# Minibinder variants against a DUF538 domain-containing protein

The target was a DUF538 domain-containing protein from Spermatophyta.

Target sequence: MSSQVSENHRENAEVFTDPAICKQKSLELLEQINMPKGLLPLDDLIEVGRNHQTGFVWLKQKKAKEHRFKKIGKLVWYDTEVTAFIEDRRMKKLTGVKSKEILIWVTISDISIQDPEFQKITFATPTGISKAFPVSAFEE

Starting binder sequence: QSESERLMDEIKRLLREIGEDFSPSENKVAEMVFLLDDDMPDEERKALLRKIIRGLREIIRRRRAQQ

The two are predicted to dock like this:
């Protein structure tokens, strides 16, 4: 009796491991979901995967990275693996991303552009506390 | 020094005592720090700062009681 359906989102995924292709695919992914290309400033990608049926994506880099978004004065940390479920203008159940707030790192689990007319991108915590920033802060 | 600056200095002092290792039960307070915005109205910002301070003090109180 086969009563179990595997929910392994990495199965049947499109996977790339060449670093140049990985960078290209990460930028294409952001563009295809109408997100700014600077949202995931990952330099040393070694694997990018995307399950087109479930929307699951993962991006692996050699080392965790801190990136300062100068226009908004925010330091954001990206782990060696960043994962999410993507939709048009949204990354859900995001893992591997934290924002530096005062002296602490706060987990970011959802990023969305709710109304593109206003040019704002919203970062949210696991409990739903959110803050919006100008999209332009993430376009470099 | 403004009241907002004094409240922020107190938050920094409390965060230095707590450190970066927040437990799951403490995360709600940590996430209120994320909500702070330089552009929010001054009275709203001060109210949030005070709420954060109360939460951070409660974390410290609970941790000391467990020692």
């Amino acid at each position: 009796m086969s009563s179990q359906v595997s929910e392994n989102h990495r199965e049947n995924a499109e996977v790339f491991t060449d670093p140049a292709i990985c960078k290209q695919k990460s930028l294409e992914l952001l563009e295809q979901i109408n997100m700014p290309k600077g949202l995931l400033p990952l330099d040393d990608l070694i694997e990018v995967g995307r399950n087109h049926q479930t929307g699951f994506v993962w991006l692996k880099q050699k080392k965790a990275k801190e990136h300062r978004f100068k226009k908004i004065g925010k330091l954001v940390w990206y782990d060696t693996e960043v994962t999410a479920f993507i939709e048009d203008r949204r990354m859900k159940k995001l893992t591997g991303v934290k924002s530096k707030e005062i002296l602490i790192w706060v987990t970011i689990s959802d990023i969305s552009i709710q109304d593109p007319e206003f040019q704002k991108i919203t970062f949210a915590t696991p409990t739903g506390i959110s803050k919006a920033f100008p999209v332009s802060a993430f376009e470099e | 020094q403004s009241e907002s600056e004094r409240l922020m200095d107190e938050i920094k002092r409390l965060l230095r005592e707590i450190g970066e290792d927040f437990s799951p039960s403490e995360n709600k307070v940590a996430e209120m720090v994320f909500l702070l915005d330089d552009d929010m109205p001054d009275e709203e910002r001060k109210a949030l700062l005070r709420k954060i301070i109360r939460g951070l003090r409660e974390i410290i109180r609970r941790r000391r009681a467990q020692q």

Every structure and every effect on binding reported here came from computation, not from experiment.

## E31I

E31I was predicted to impair binding severely. In the starting design, Glu31 on the binder's second helix hydrogen-bonded to target Thr125 and Thr127. With isoleucine there, the binder could not be placed reliably, probably because a nonpolar side chain offers those threonine hydroxyls no partner. The start remained the working design.

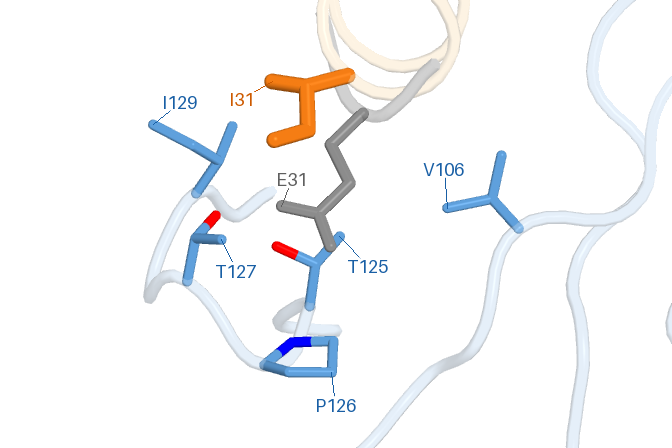
E31I, with the old side chain in gray, the new one in orange, and target residues including Thr125 and Thr127 in blue. Dashes in these pictures mark polar contacts in a single prediction; the discussion ignores those that don't recur across predictions.

## L15M/F34N

Variant L15M/F34N brought a large loss of predicted affinity. Binder Leu15, on helix 1, had rested against target Ile102, Leu103 and Ile104, while Phe34, on helix 2, covered a broad patch including target Val106, Ile108 and Phe123. No dependable complex emerged. A small polar asparagine seemed ill suited to that patch, though its effect could not be separated from the methionine's.

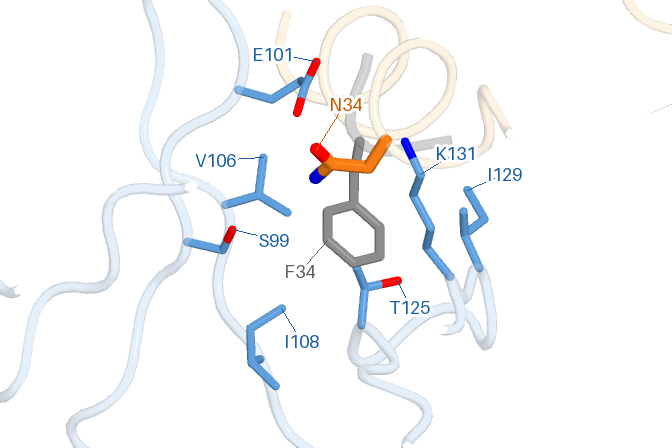
F34N among target residues including Val106, Ile108 and Thr125.

## D42E

Had D42E been adopted, the working design's predicted binding would only have been matched. Neither aspartate nor the longer glutamate at this helix 3 position kept any lasting contact with the target, and the mutation was left out.

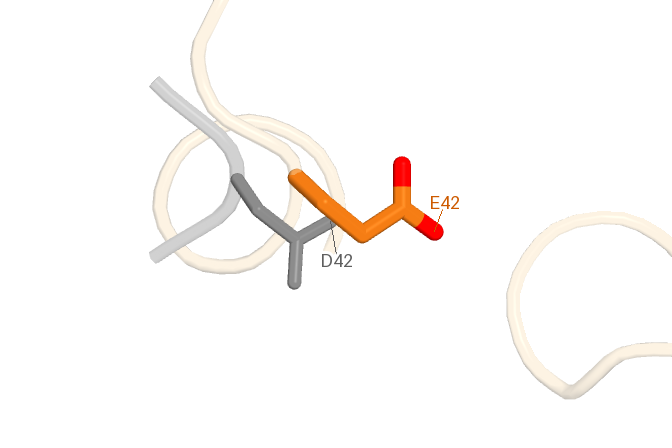
D42E, with no target residue near enough to draw.

## A65E

The binder with A65E also roughly equalled the working design in predicted binding. The mutation added a charge near the end of helix 3, where neither side chain consistently reached the target. It was not kept.

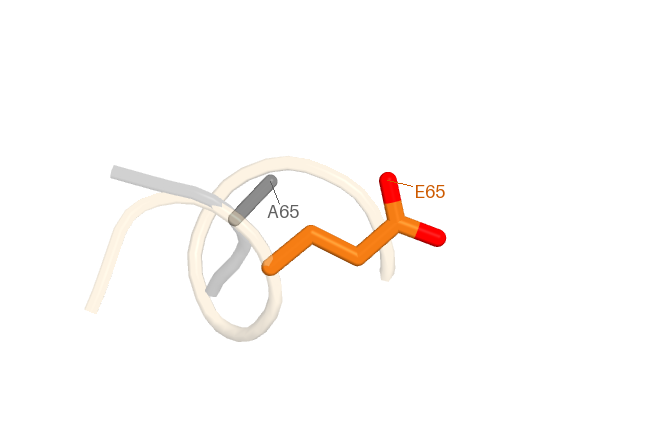
A65E, with no target residue within drawing range.

## G19I/E31H/F34Q

For G19I/E31H/F34Q, the prediction was a severe impairment. Binder Gly19, in a loop, had only grazed target Ile104, but the other mutations replaced both the glutamate bonded to the target's threonines and the ring covering its hydrophobic patch. These were the likelier reasons that no clear binding mode remained, although the variant isolated neither.

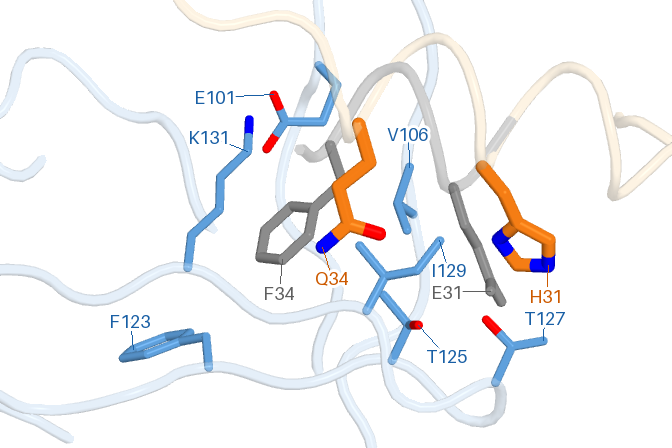
F34Q and E31H near target Phe123, Thr125 and Thr127.

## E20R

Variant E20R produced a large gain in predicted affinity and became the working design. Glu20, in the loop after binder helix 1, had brushed target Leu103 and Trp105, and arginine made no persistent contact at all. New contacts appeared on helix 2 instead: binder Lys28 met target Thr127, binder Met32 met target Ile129, and binder Phe34 reached target Phe133. The charge reversal may have changed how the binder settled, but no contact at Arg20 explained the gain.

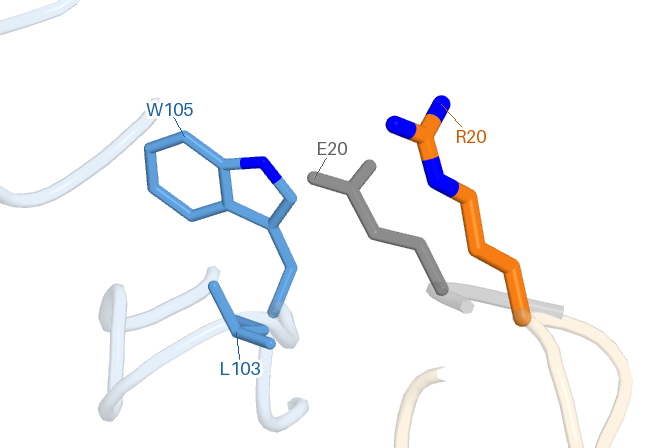
E20R beside target Leu103 and Trp105.

## F22Y/E31Q/F34D

Had F22Y/E31Q/F34D gone ahead, the working design would have been by far the better predicted binder. The binder's loop residue Phe22 had only skimmed target Ile104. Glutamine removed the charge facing target Thr125 and Thr127, and aspartate put a charge where Phe34 had covered largely nonpolar target surface. Either could have contributed to the lack of a credible complex.

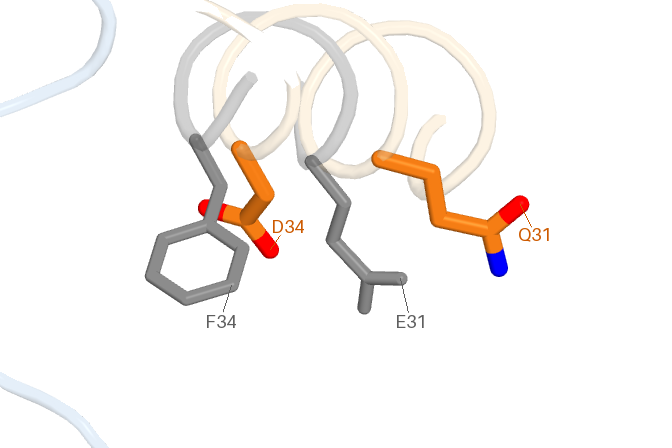
F34D and E31Q, with the old binder laid onto the new pose and no target residue close enough to draw.

## K28M/E31D/L36A

The binder with K28M/E31D/L36A fell far short of the working design in predicted binding. Binder Lys28 had leaned on target Thr127, and Leu36, in the loop after helix 2, had made a backbone hydrogen bond to target Lys131. Shortening binder Glu31 may have strained its bonds to the target's threonines, but the variant's placement was too uncertain to assign a cause.

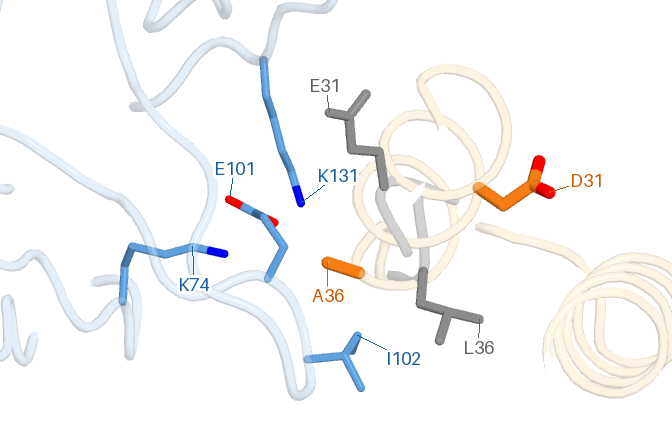
E31D and L36A, with the old binder laid onto the new pose near target Lys74, Glu101, Ile102 and Lys131.

## N27Q/L36I

N27Q/L36I was predicted to improve binding, and both mutations joined the working design. On binder helix 2, Gln27 grazed target Thr127 just as asparagine had. Binder Ile36 kept the backbone hydrogen bond to target Lys131, while binder Phe34 lost touch with target Ser99. These contacts did not account for the improvement, and neither mutation was tried alone.

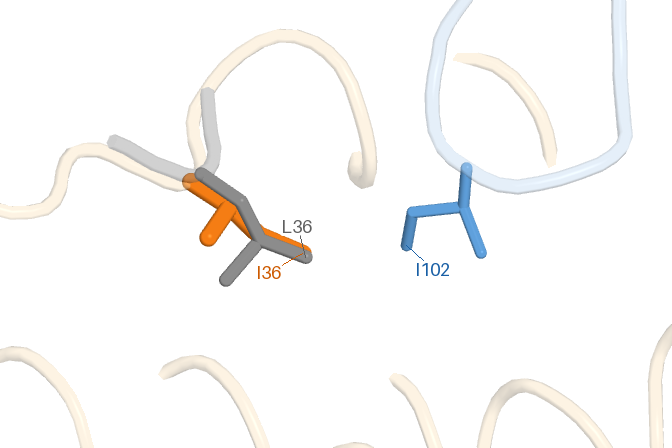
L36I near target Ile102.

## K28R/V33L/F34L

Variant K28R/V33L/F34L gained predicted affinity, and all three mutations were carried forward. Binder Lys28 had lain against target Thr127 and Ile129. Arginine kept those contacts and added hydrogen bonds to the side chain and backbone of Thr127, a role suited to its guanidinium group.

Elsewhere the interface shrank. Binder Leu33 retained target Glu101 and Ile104 but lost Ile102, binder Leu34 touched only target Lys131, and binder Ile36 lost its backbone bond to that lysine. The arginine's bonds may have outweighed these losses, but the gain could be credited only to the set.

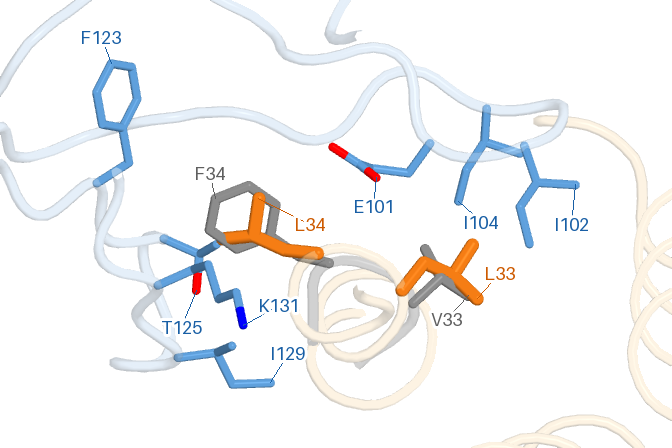
F34L and V33L with target residues including Glu101, Ile102, Ile104 and Lys131.

## L49I

Adopting L49I would have left predicted binding level with the working design. Neither isomer at this helix 3 position stayed in contact with the target. Binder Ile11 newly met target Ile102 and binder Lys12 met target Leu103, without evident benefit, and the mutation was not kept.

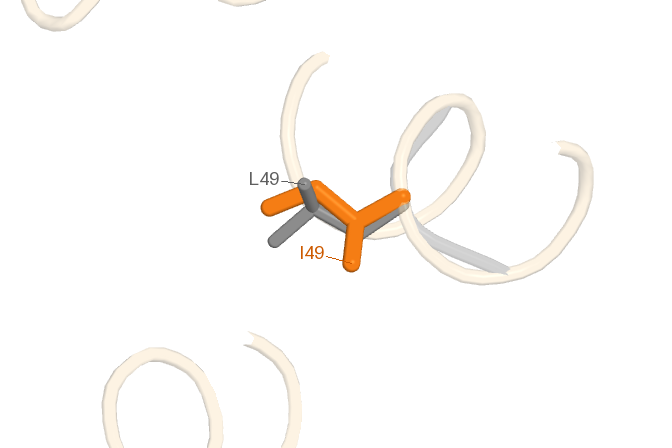
L49I, with no target residue close enough to show.

## R28T/L34D/D37E

The binder with R28T/L34D/D37E was predicted to underperform the working design badly. Binder Arg28 had bonded to target Thr127, while binder Leu34 and the loop residue Asp37 had both met target Lys131, the latter through a salt bridge. No convincing complex remained. Threonine probably lacked arginine's reach, and aspartate removed a nonpolar contact, but their shares of the loss were unresolved.

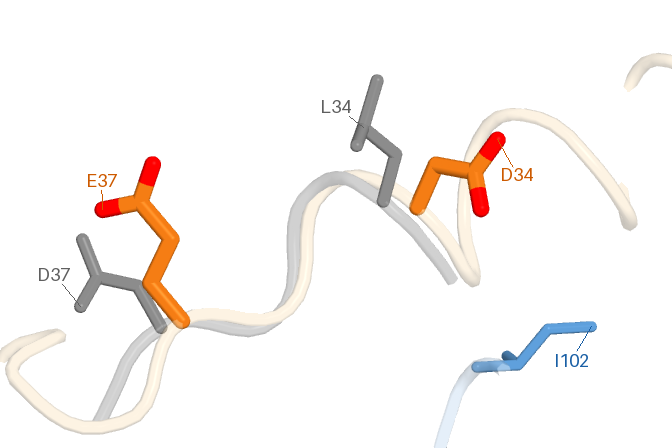
L34D and D37E, with the old binder laid onto the new pose near target Ile102.

## L35F

For L35F, the prediction was a severe impairment. Leu35, on binder helix 2, had sat against target Ile129, and phenylalanine did too. Binder Leu34 gained target Glu101 and binder Ile36 recovered its backbone bond to target Lys131, but binder Arg28 no longer nestled against target Thr127. The rigid ring may have shifted the helix, though these modest changes did not explain the size of the loss.

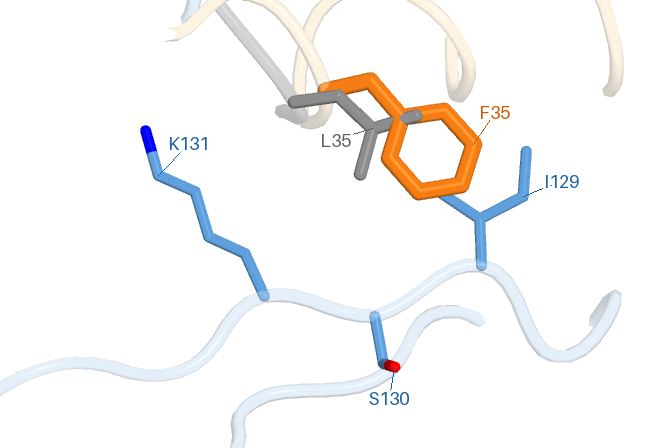
L35F beside target Ile129, Ser130 and Lys131.

## L35K/D37N

Variant L35K/D37N lost predicted affinity. Binder Lys35 still lay along target Ile129 and added a hydrogen bond to the backbone of target Ser130. Binder Asn37 stayed against target Lys131 but, being neutral, gave up the salt bridge. Binder Lys12 also reached target Leu103, and the backbone bond from binder Ile36 returned. The lost charge pair, or the new positive charge near target Lys131, may have outweighed these additions.

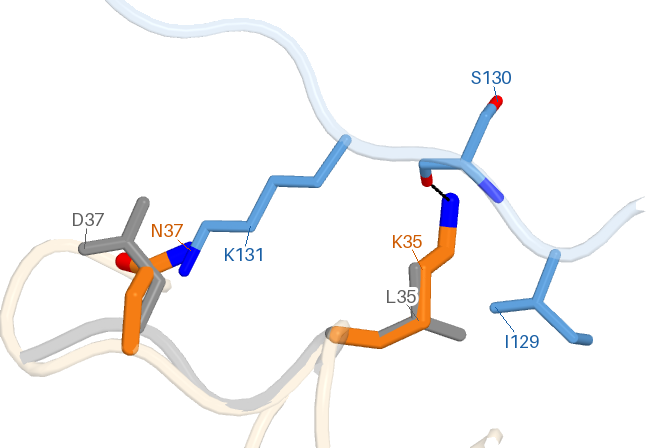
L35K and D37N alongside target Ile129, Ser130 and Lys131.

## R28F/L34F

Had R28F/L34F gone ahead, it would have roughly tied the working design in predicted binding. Binder Phe28 kept contact with target Thr127 and Ile129 without arginine's hydrogen bonds, while binder Phe34 spread back over target Ile108, Phe123, Phe133 and their neighbors. A loss at one site may have cancelled a gain at the other, or both may have mattered little. The working design kept Arg28 and Leu34.

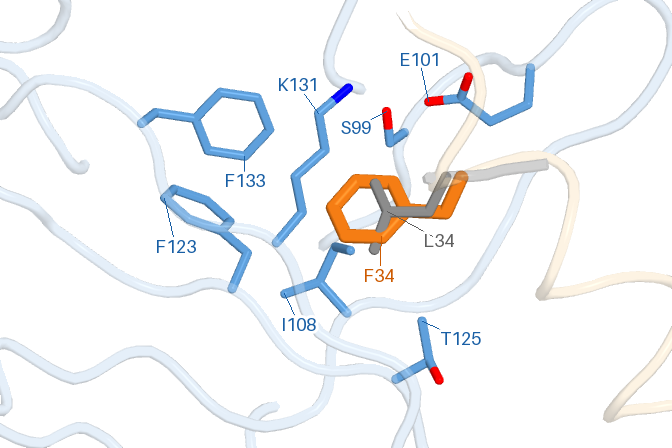
L34F among target residues including Ile108, Phe123 and Phe133.

## E31L/L34S

The binder with E31L/L34S trailed the working design by a wide margin in predicted binding. Leucine could not reproduce the hydrogen bonds from binder Glu31 to target Thr125 and Thr127, and serine offered little of the surface that binder Leu34 had set against target Lys131. The binder had no reliable placement, echoing E31I, although the serine may also have contributed.

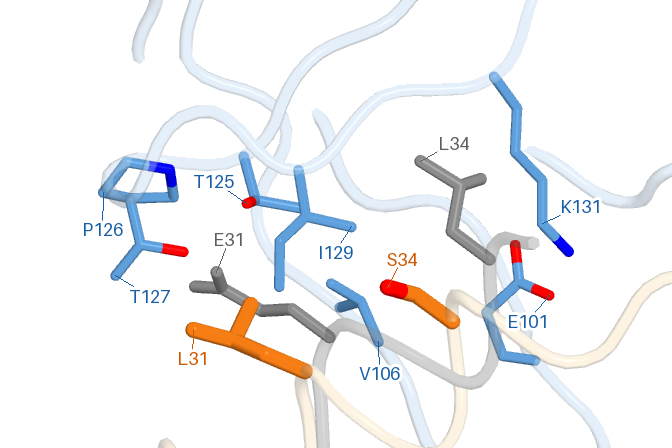
L34S and E31L near target Thr125, Thr127 and Lys131.

## K12W/L35D

K12W/L35D was predicted to weaken binding greatly. Lys12, on binder helix 1, had rested on target Ile102, and binder Leu35 on target Ile129. The variant gave no trustworthy complex. Tryptophan may have crowded the target's loop, or aspartate may have been a poor partner for nonpolar Ile129.

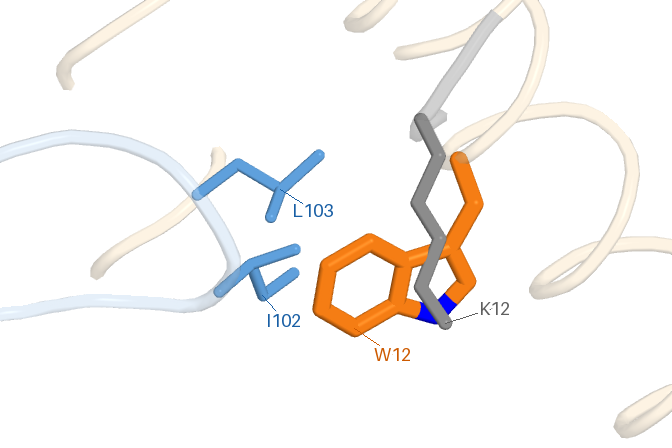
K12W next to target Ile102 and Leu103.

## L35Y

Variant L35Y showed a loss of predicted affinity. Tyrosine kept leucine's contact with target Ile129, and binder Lys12, Leu33 and Leu34 picked up target Leu103, Ile102 and Glu101, respectively. As with L35F, a ring seemed to fit less well than leucine, for reasons the contacts did not reveal. Bulk alone was an unlikely cause, since the larger tyrosine cost less than phenylalanine.

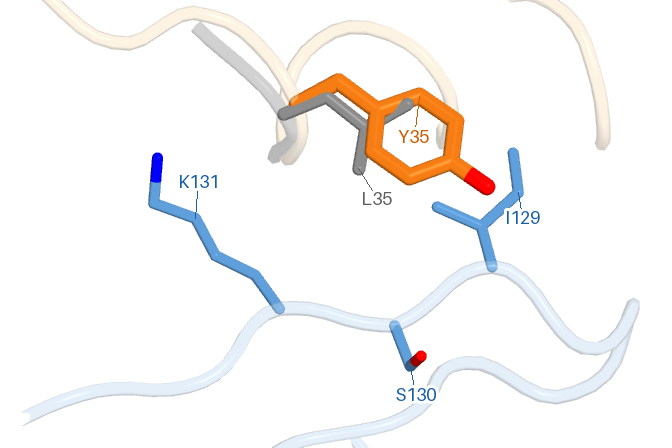
L35Y beside target Ile129, Ser130 and Lys131.

## F22E/E31D/L35F

Set against F22E/E31D/L35F, the working design was by far the better predicted binder. Binder Glu22 gave up the contact that phenylalanine had made with target Ile104, and binder Leu15 came away from target Ile102 and Leu103. Binder Asp31 still hydrogen-bonded to both target threonines but missed the backbone of Thr127, and binder Arg28 lost its bond to that residue's side chain. Binder Phe35 touched target Ile129 and Lys131, and scattered new contacts elsewhere did not compensate. Because L35F alone had been very costly, the price of the other mutations remained unknown.

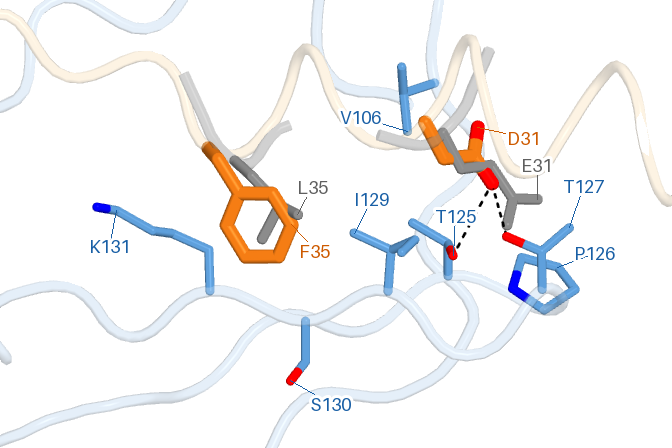
E31D and L35F with target residues including Thr125, Thr127, Ile129 and Lys131.

## E20R/N27Q/K28R/V33L/F34L/L36I

The best design overall combined E20R, N27Q/L36I and K28R/V33L/F34L. It was predicted to bind far better than the start, and its interface was modelled with confidence.

Final binder sequence: QSESERLMDEIKRLLREIGRDFSPSEQRVAEMLLLIDDDMPDEERKALLRKIIRGLREIIRRRRAQQ

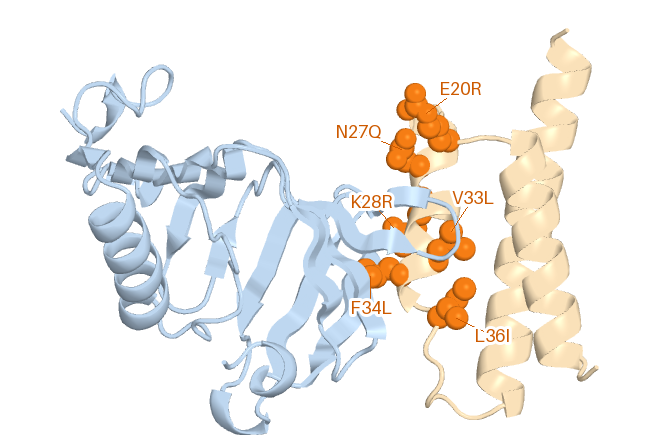
The whole final complex, with the target in pale blue, the binder in pale orange and the side chains that differ from the start as orange spheres.

The predictions favored a binder whose second helix supplied hydrogen bonds to target Thr125 and Thr127 and nonpolar contact to target Ile129. Glutamate was preferred at binder position 31: every variant replacing it fared far worse, though only isoleucine was tried alone. Arginine at binder position 28 reinforced that site, while binder Met32 and Leu35 covered Ile129. Leucine outperformed both aromatic replacements at position 35.

Binder position 34 appeared to need a hydrophobic side chain, either leucine or phenylalanine. Binder Met8, Lys12, Leu15, Arg16, Phe22 and Leu33 together covered target Ile102 to Ile104, a stretch suited to nonpolar or long side chains, and binder Asp37 supplied an acid for target Lys131. Arginine was strongly favored over glutamate at binder position 20, despite making no lasting contact.

The predictions argued against replacing binder Glu31 or placing a ring at binder position 35. On the weaker evidence of combined mutations, they also disfavored polar or charged residues at binder position 34, a charge at position 35 and the loss of the acid at position 37.